# Swapping side chains on a minibinder for a bacterial nucleotidyltransferase domain

The target is a bacterial protein containing a polymerase beta nucleotidyltransferase domain, and the sequence here may be just one domain of it.

Target sequence: MKGSQAKILEKSRPQTSVLDYSREELVALLREKLAAHPDVVQAFLHGSVAGGRAGAWSDLDLIIVARTAEPFIERARAFFNILEIGIPADILVYTPDEFAAMRALTTGFWKGFRENHIQLV

The site spans a largely hydrophobic stretch from P71 to L83, strands bearing the acidic D59, D61 and D90, and a patch from Y94 to W110. The binder is a helical protein of 93 residues.

Starting binder: MSELEELLRFLEEDKEYINSMFKKAVEYYERSEEFGEEQEELFYRLLEKLSSESDVSEIDPEDKLKLRAILKFLAAFNPEYRDQVKKYVRYLR

Here is the predicted structure of the unmutated complex.
Amino acid sequence: MKGSQAKILEKSRPQTSVLDYSREELVALLREKLAAHPDVVQAFLHGSVAGGRAGAWSDLDLIIVARTAEPFIERARAFFNILEIGIPADILVYTPDEFAAMRALTTGFWKGFRENHIQLV
Amino acid sequence: MSELEELLRFLEEDKEYINSMFKKAVEYYERSEEFGEEQEELFYRLLEKLSSESDVSEIDPEDKLKLRAILKFLAAFNPEYRDQVKKYVRYLR
């Protein structure tokens, strides 16, 4: 039910959007959230937001390089505080050795990352 | 078929392939075989948990982060999954 939201305009965008911020503001917010994680050695914003192609519904695409003993699939949950910004995030967490190997891959994903990212940490 | 049923079917049908990609990463980075086995067990536990949910909105936010990471990992290794991953990440919004 949409309901009669008499005071609420019909939205073509989410409640909180990447477009509500300048890129510099997003970087500052992300750096603030990442500062809570002393295990992080590098972090990158990539994808459409970093490339200047973001739409109202775009997610934050993050690659985090951290010292961790966690299995890969458990690592992203530690960064739940990033979701407090109100924008969905895709968070890939690698160890330094893993990242060095992954960034050399020739898939379109890693080629895109190498061509365009913003270093946060 | 619901968005959850589509997502779960995709993950269940390809789970062995997804695990083989995790295992390649483990071998490539000289991680212990026990690390790879632990990751497989955690992944299968996550799928089992999802099978008891009735809608994507009921998925625990931490589990959504895990699922999005698994999907992005798959697409980062294998570009043939790009469009399917984009769809399923959208379901998990």
């Amino acid at each position: 039910m949409k309901g009669s939201q008499a005071k609420i305009l019909e939205k073509s965008r989410p409640q909180t959007s990447v477009l509500d911020y300048s890129r510099e503001e997003l970087v500052a917010l992300l750096r603030e959230k990442l500062a809570a994680h002393p295990d992080v050695v590098q972090a990158f914003l990539h994808g459409s937001v970093a490339g200047g192609r973001a739409g109202a519904w775009s997610d934050l695409d993050l690659i985090i390089v951290a010292r961790t003993a966690e299995p890969f699939i458990e690592r992203a949950r530690a960064f739940f505080n990033i979701l407090e910004i109100g924008i969905p995030a895709d968070i890939l967490v690698y160890t330094p050795d893993e990242f060095a190997a992954m960034r050399a891959l020739t898939t379109g994903f890693w080629k895109g990352f190498r061509e365009n990212h913003i270093q946060l940490v | 078929m619901s968005e959850l049923e589509e997502l779960l079917r995709f993950l269940e049908e390809d789970k062995e392939y997804i695990n083989s990609m995790f295992k390649k990463a483990v071998e490539y980075y000289e991680r212990s075989e026990e690390f790879g086995e632990e990751q497989e067990e955690l992944f299968y536990r996550l799928l089992e948990k999802l099978s008891s949910e009735s809608d994507v909105s009921e998925i625990d936010p931490e589990d959504k982060l895990k699922l999005r990471a698994i999907l992005k990992f798959l697409a980062a290794f294998n570009p043939e999954y790009r469009d399917q991953v984009k769809k399923y990440v959208r379901y998990l919004r």

All the complexes here are models, so every outcome is a prediction rather than a measurement. Each step changes the incumbent, the best design so far, and is judged against it.

## R to K at position 68, V to N at position 89

Can lysine stand in for arginine? Binder R68 forms salt bridges with target D59 and D90, packs against D90 and hydrogen-bonds to the backbone of A89. Binder V89 only grazes the same aspartates.

The pair ranks worse. K68 keeps the salt bridges but loses the packing and backbone bond, while N89 stays peripheral. Arginine's broader tip may matter, though either swap could be responsible.

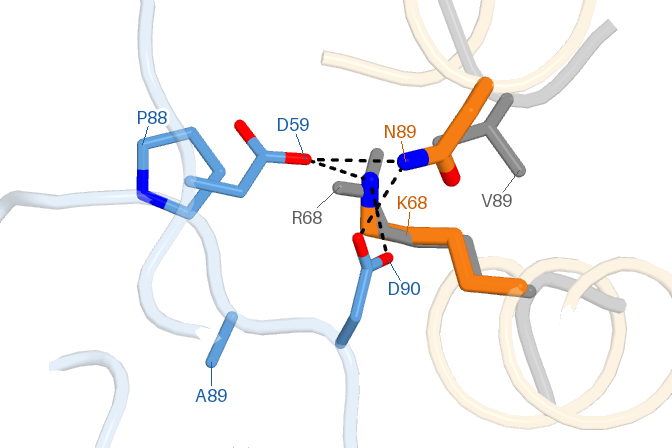
R to K at position 68 and V to N at position 89 near target D59, A89 and D90, with old side chains gray, new ones orange and target residues blue. Throughout, dashed lines are the polar contacts of just the one model drawn; the text counts only contacts that most of the models share.

## R to I at position 93

What does a hydrophobic residue do at the binder's tail? R93 lies against target W57 and P88, bonds to the W57 backbone and pairs with D59.

The result is a large predicted loss. I93 retains only the P88 contact, probably because it has neither the reach for W57 nor the charge for D59.

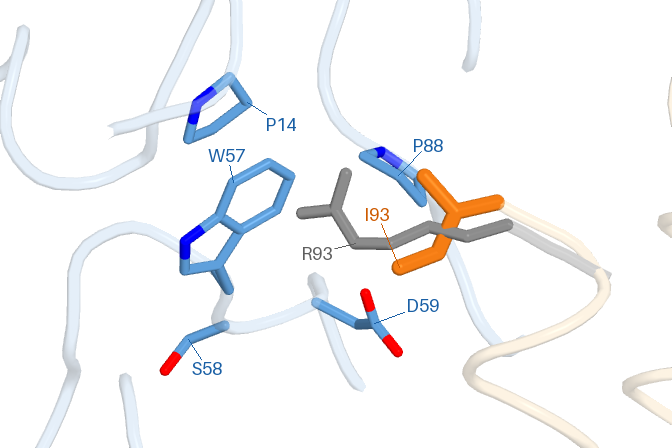
R to I at position 93 beside target W57, D59 and P88.

## Q to W at position 39

How does a big ring fare in the second helix? Binder Q39 rests on target P71 and F72 and hydrogen-bonds to the backbone of F72 and I73.

This design ranks far worse. W39 finds no stable contact, and binder F22 and F35 lose their hold on target I73 and E70. A slim amide seems to fit against this backbone where a bulky ring cannot.

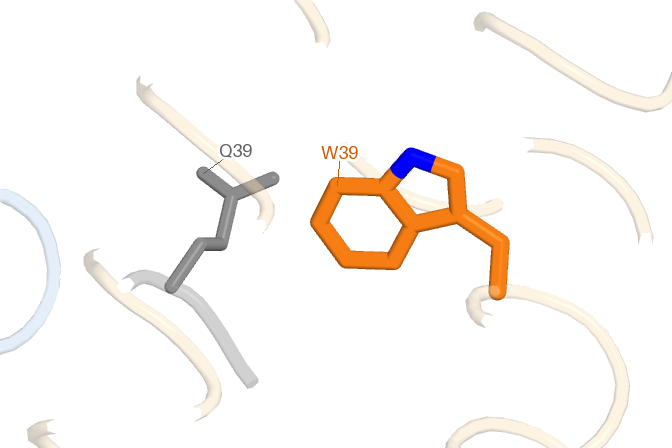
Q to W at position 39, with the old binder overlaid on the new pose and no target residue near enough to draw.

## F to I at position 35, V to M at position 89

What happens when two hydrophobic residues change shape? Binder F35 lies on target E70 and P71, while V89 skims D59 and D90.

Together the swaps are predicted to be harmful. M89 now packs against D90, but I35 loses steady touch with the target. The missing ring is a plausible cause, though it is not tested alone.

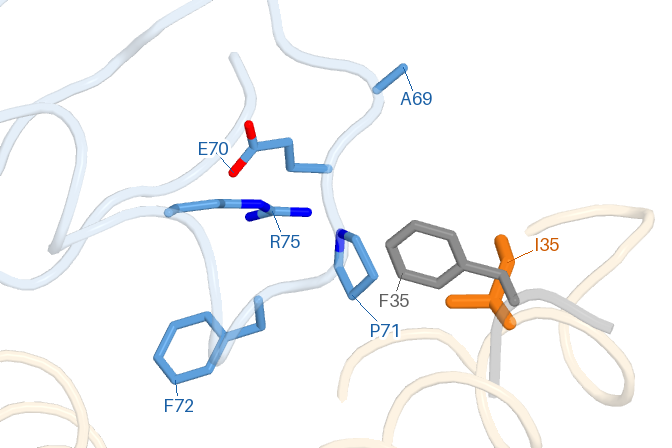
F to I at position 35 near target E70, P71 and F72.

## L to N at position 65

Can the third helix take a polar residue here? Binder L65 nestles against target A76, F80 and L83.

The swap ranks far worse, and the model cannot place the binder with confidence. That leaves no contacts to interpret, but an amide is probably a poor match for such a greasy patch.

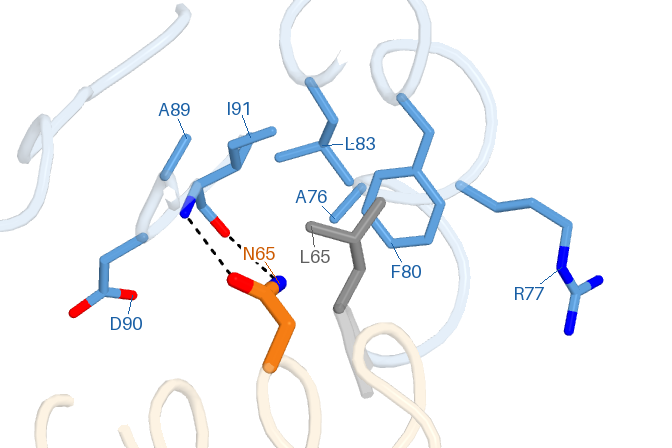
L to N at position 65 among target A76, F80 and L83.

## R to N at position 93

Does a short polar side chain suit the tail? The incumbent's R93 engages target W57, D59 and P88.

The predicted loss is large. Like isoleucine, N93 touches only P88, and binder F35 also slips off target E70. Polarity alone apparently cannot replace length and positive charge.

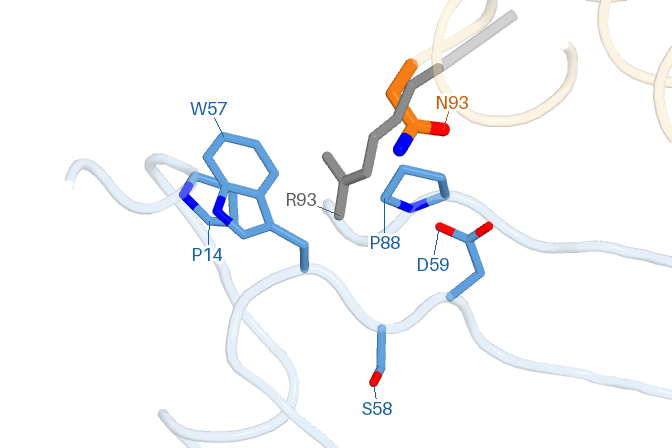
R to N at position 93 beside target W57, D59 and P88.

## F to V at position 22

What follows from a smaller residue in the first helix? Binder F22 packs against target F72 and I73.

The design ranks far worse. V22 makes no lasting contact, and binder F35, E38 and Q39 lose interactions along target E70 to F72. The ring may help seat the neighboring helix as well as touching the target.

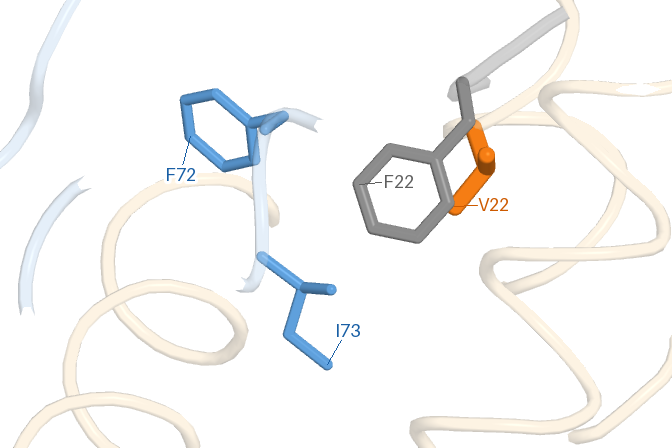
F to V at position 22 opposite target F72 and I73.

## F to W at position 22, R to S at position 68

What if one side chain grows while another shrinks? Binder F22 meets target F72 and I73, and R68 holds D59, A89 and D90.

This combination is predicted to be very harmful. The binder shifts, and neither W22 nor S68 keeps a steady contact. Tryptophan may be too large and serine too short, but their effects cannot be separated.

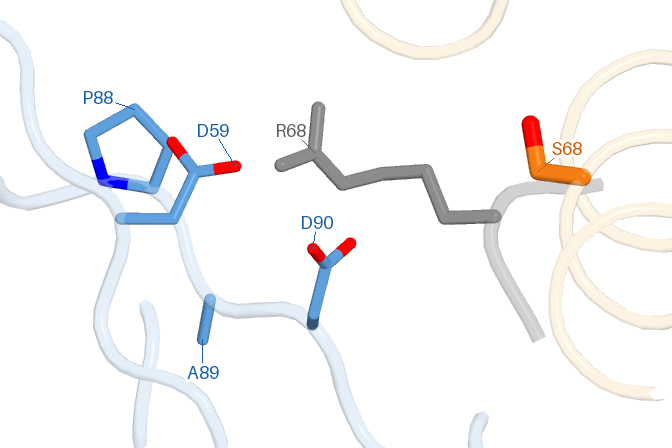
R to S at position 68 near target D59, A89 and D90.

## P to D at position 79

What does an acid do in the fourth helix? Binder P79 only brushes target T107.

The swap is a predicted gain, and this design becomes the incumbent. D79 packs against T107 and hydrogen-bonds to the backbone of G108, while binder F73 picks up target Y94. A carboxylate can accept a bond from a backbone NH, which proline's ring cannot, and that likely explains the benefit.

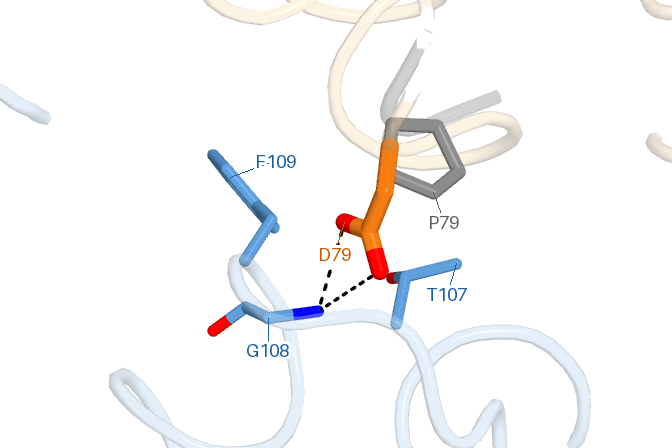
P to D at position 79 beside target T107, G108 and F109.

## R to Y at position 68

Can an aromatic residue face the acidic strands? Binder R68 pairs with target D59 and D90 and bonds to the A89 backbone.

It ranks far worse than the D79 incumbent, and no reliable binding arrangement emerges. A rigid, uncharged ring may fit badly among the aspartates, though there are no contacts to confirm it.

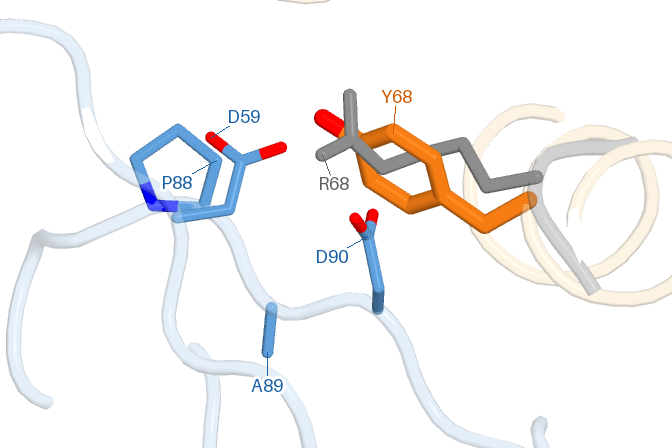
R to Y at position 68 near target D59, A89 and D90.

## F to L at position 73, A to L at position 76

How do two leucines fare among the target's aromatics? Binder F73 touches target F72 and Y94. Binder A76 sits against F109 and W110, and its backbone bonds to T107.

The outcome is a predicted loss. L73 keeps F72 but gives up Y94, while L76 adds Y94 and M102 to the alanine's contacts. Crowding is possible, but the contacts do not explain the drop or show which swap causes it.

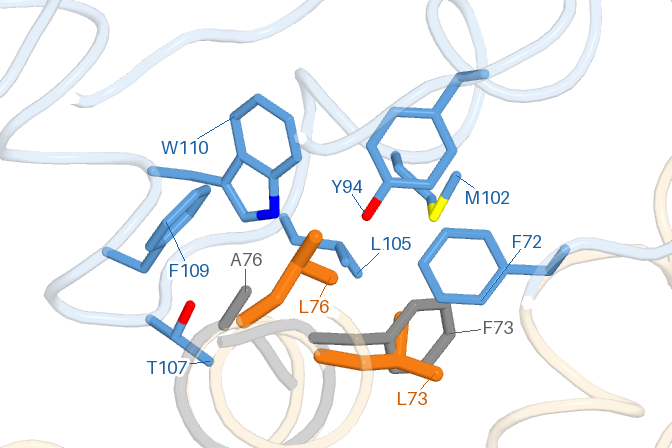
A to L at position 76 and F to L at position 73 among target F72, Y94, M102, F109 and W110.

## A to S at position 69, Q to E at position 84

Do changes at lightly engaged positions register? Binder A69 sits just within reach of target F72, A76, I91 and L92, and Q84 has no regular partner.

The pair is predicted to be harmless, ranking about level, and the incumbent stays. S69 bonds to the I91 backbone, while E84 remains unengaged. The new bond may only repay the cost of taking a hydroxyl out of water.

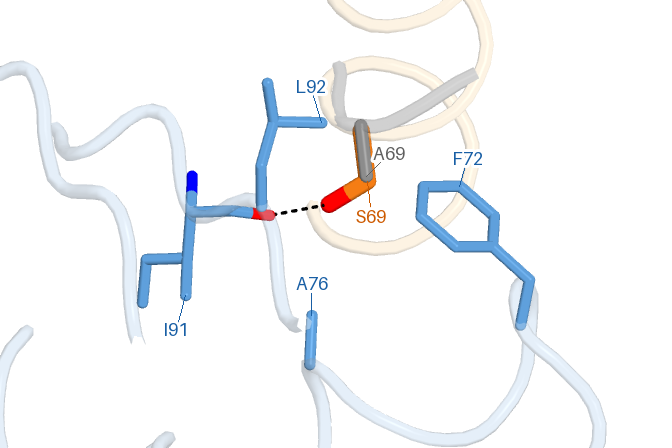
A to S at position 69 near target F72, I91 and L92.

## R to L at position 68

What about an aliphatic residue opposite the aspartates? Binder R68 still links to target D59, A89 and D90.

Leucine ranks worse. It only grazes A89 and D90, and binder R93 loses its bond to the W57 backbone. Since the design with lysine also falls behind, arginine's shape and hydrogen bonding probably count alongside its charge.

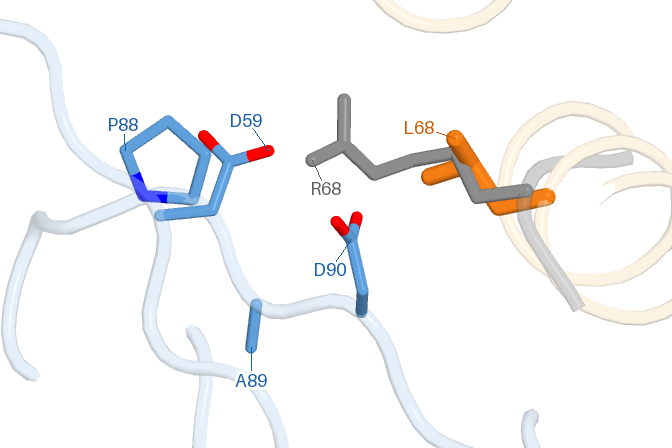
R to L at position 68 near target D59, A89 and D90.

## Y to R at position 28, F to K at position 43

What happens when two rings become positive charges? Binder Y28 leans on target A101, and F43 lightly touches I73.

These swaps are predicted to be harmful. R28 bonds to the A101 backbone, but K43 has no steady partner, and binder F35, Q39 and L42 lose contacts with target P71 and F72. The second helix seems to sit less well, though neither swap can be singled out.

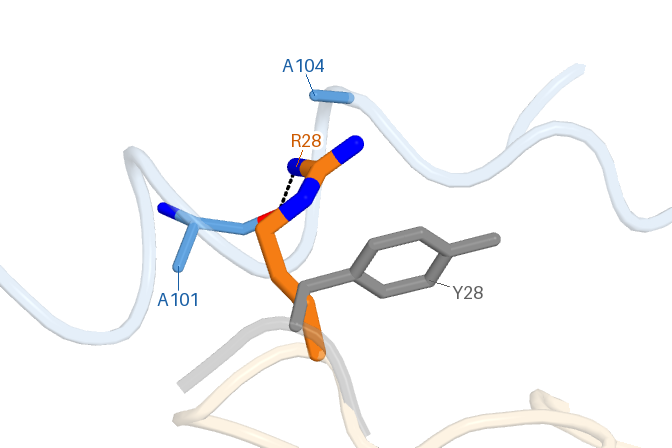
Y to R at position 28 near target A101 and A104, with the old binder overlaid on the new pose.

## R to L at position 31, F to Q at position 73

What if one position turns hydrophobic and another polar? In the incumbent, binder R31 has no steady target contact, and F73 packs against target F72 and Y94.

The pair ranks better and joins D79 in the new incumbent. L31 packs against D97 and E98, while Q73 keeps the ring's partners and adds a hydrogen bond to Y94. Binder F35 trades target P71 for F72 and E98. Closer packing and a partner for the tyrosine hydroxyl could each contribute.

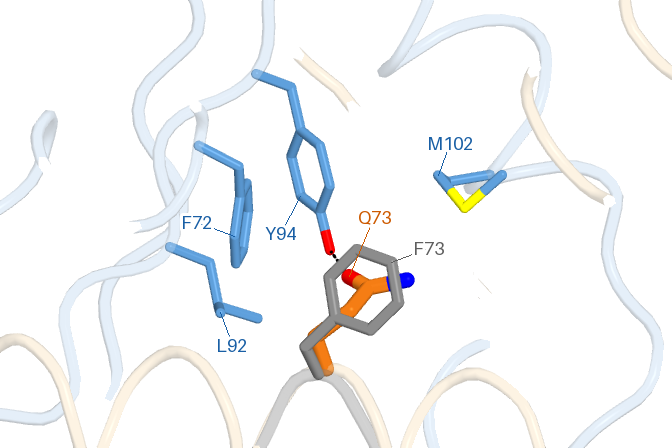
F to Q at position 73 beside target F72, L92 and Y94.

## F to M at position 43, L to N at position 65

How does this incumbent respond to methionine and asparagine? Binder F43 now packs against target I73, and L65 against A76, F80 and L83.

A large predicted loss follows. M43 scarcely reaches I73, and N65 holds only F80. Asparagine alone was very harmful in the earlier prediction, so it is the likelier cause.

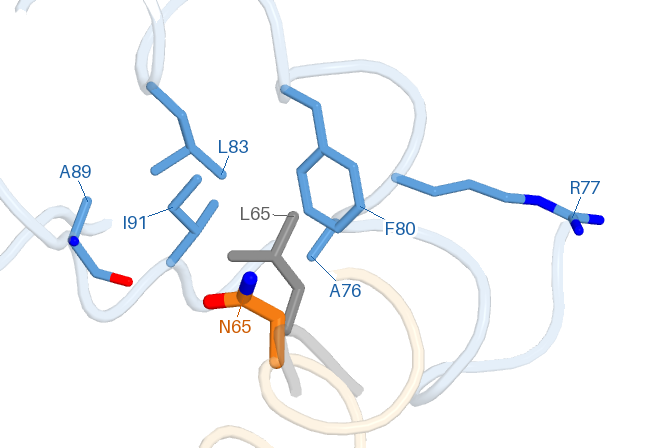
L to N at position 65 among target A76, F80 and L83.

## What this target wants from a binder

The best design carries P to D at position 79, R to L at position 31 and F to Q at position 73. It ranks far better than the start, with a confidently modeled interface.

Final binder: MSELEELLRFLEEDKEYINSMFKKAVEYYELSEEFGEEQEELFYRLLEKLSSESDVSEIDPEDKLKLRAILKQLAAFNDEYRDQVKKYVRYLR

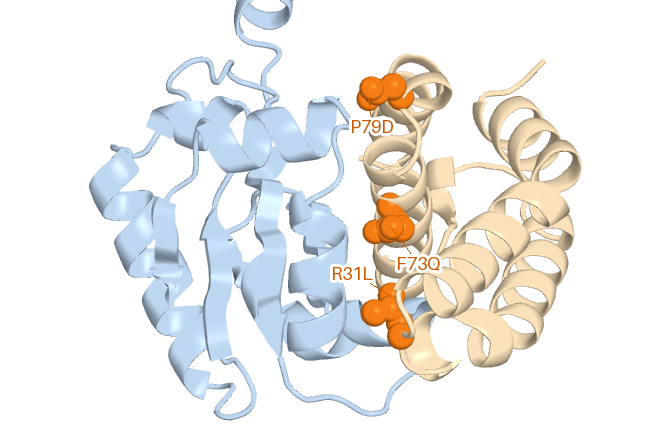
The final complex, with the target pale blue, the binder pale orange and the changed side chains as orange spheres.

The predictions favor arginine at binder positions 68 and 93, facing the target's acidic strands and the W57 loop, with the untested K72 pairing with target D61 and D90. They also favor hydrophobic cover, with binder L65 on target A76, F80 and L83, and F22 on target F72. Binder F35 and F43 look worth keeping, though they change only in paired swaps.

Polar groups do best where they meet a specific partner: binder Q39 at the target's I73 backbone, D79 at the G108 backbone, and Q73 at Y94, the last tested only together with L31.

The models argue against replacing either arginine, making position 65 polar, shrinking position 22 or putting a bulky ring at position 39. An added contact does not guarantee a predicted gain, and the swaps that carry forward add theirs while leaving these anchors in place.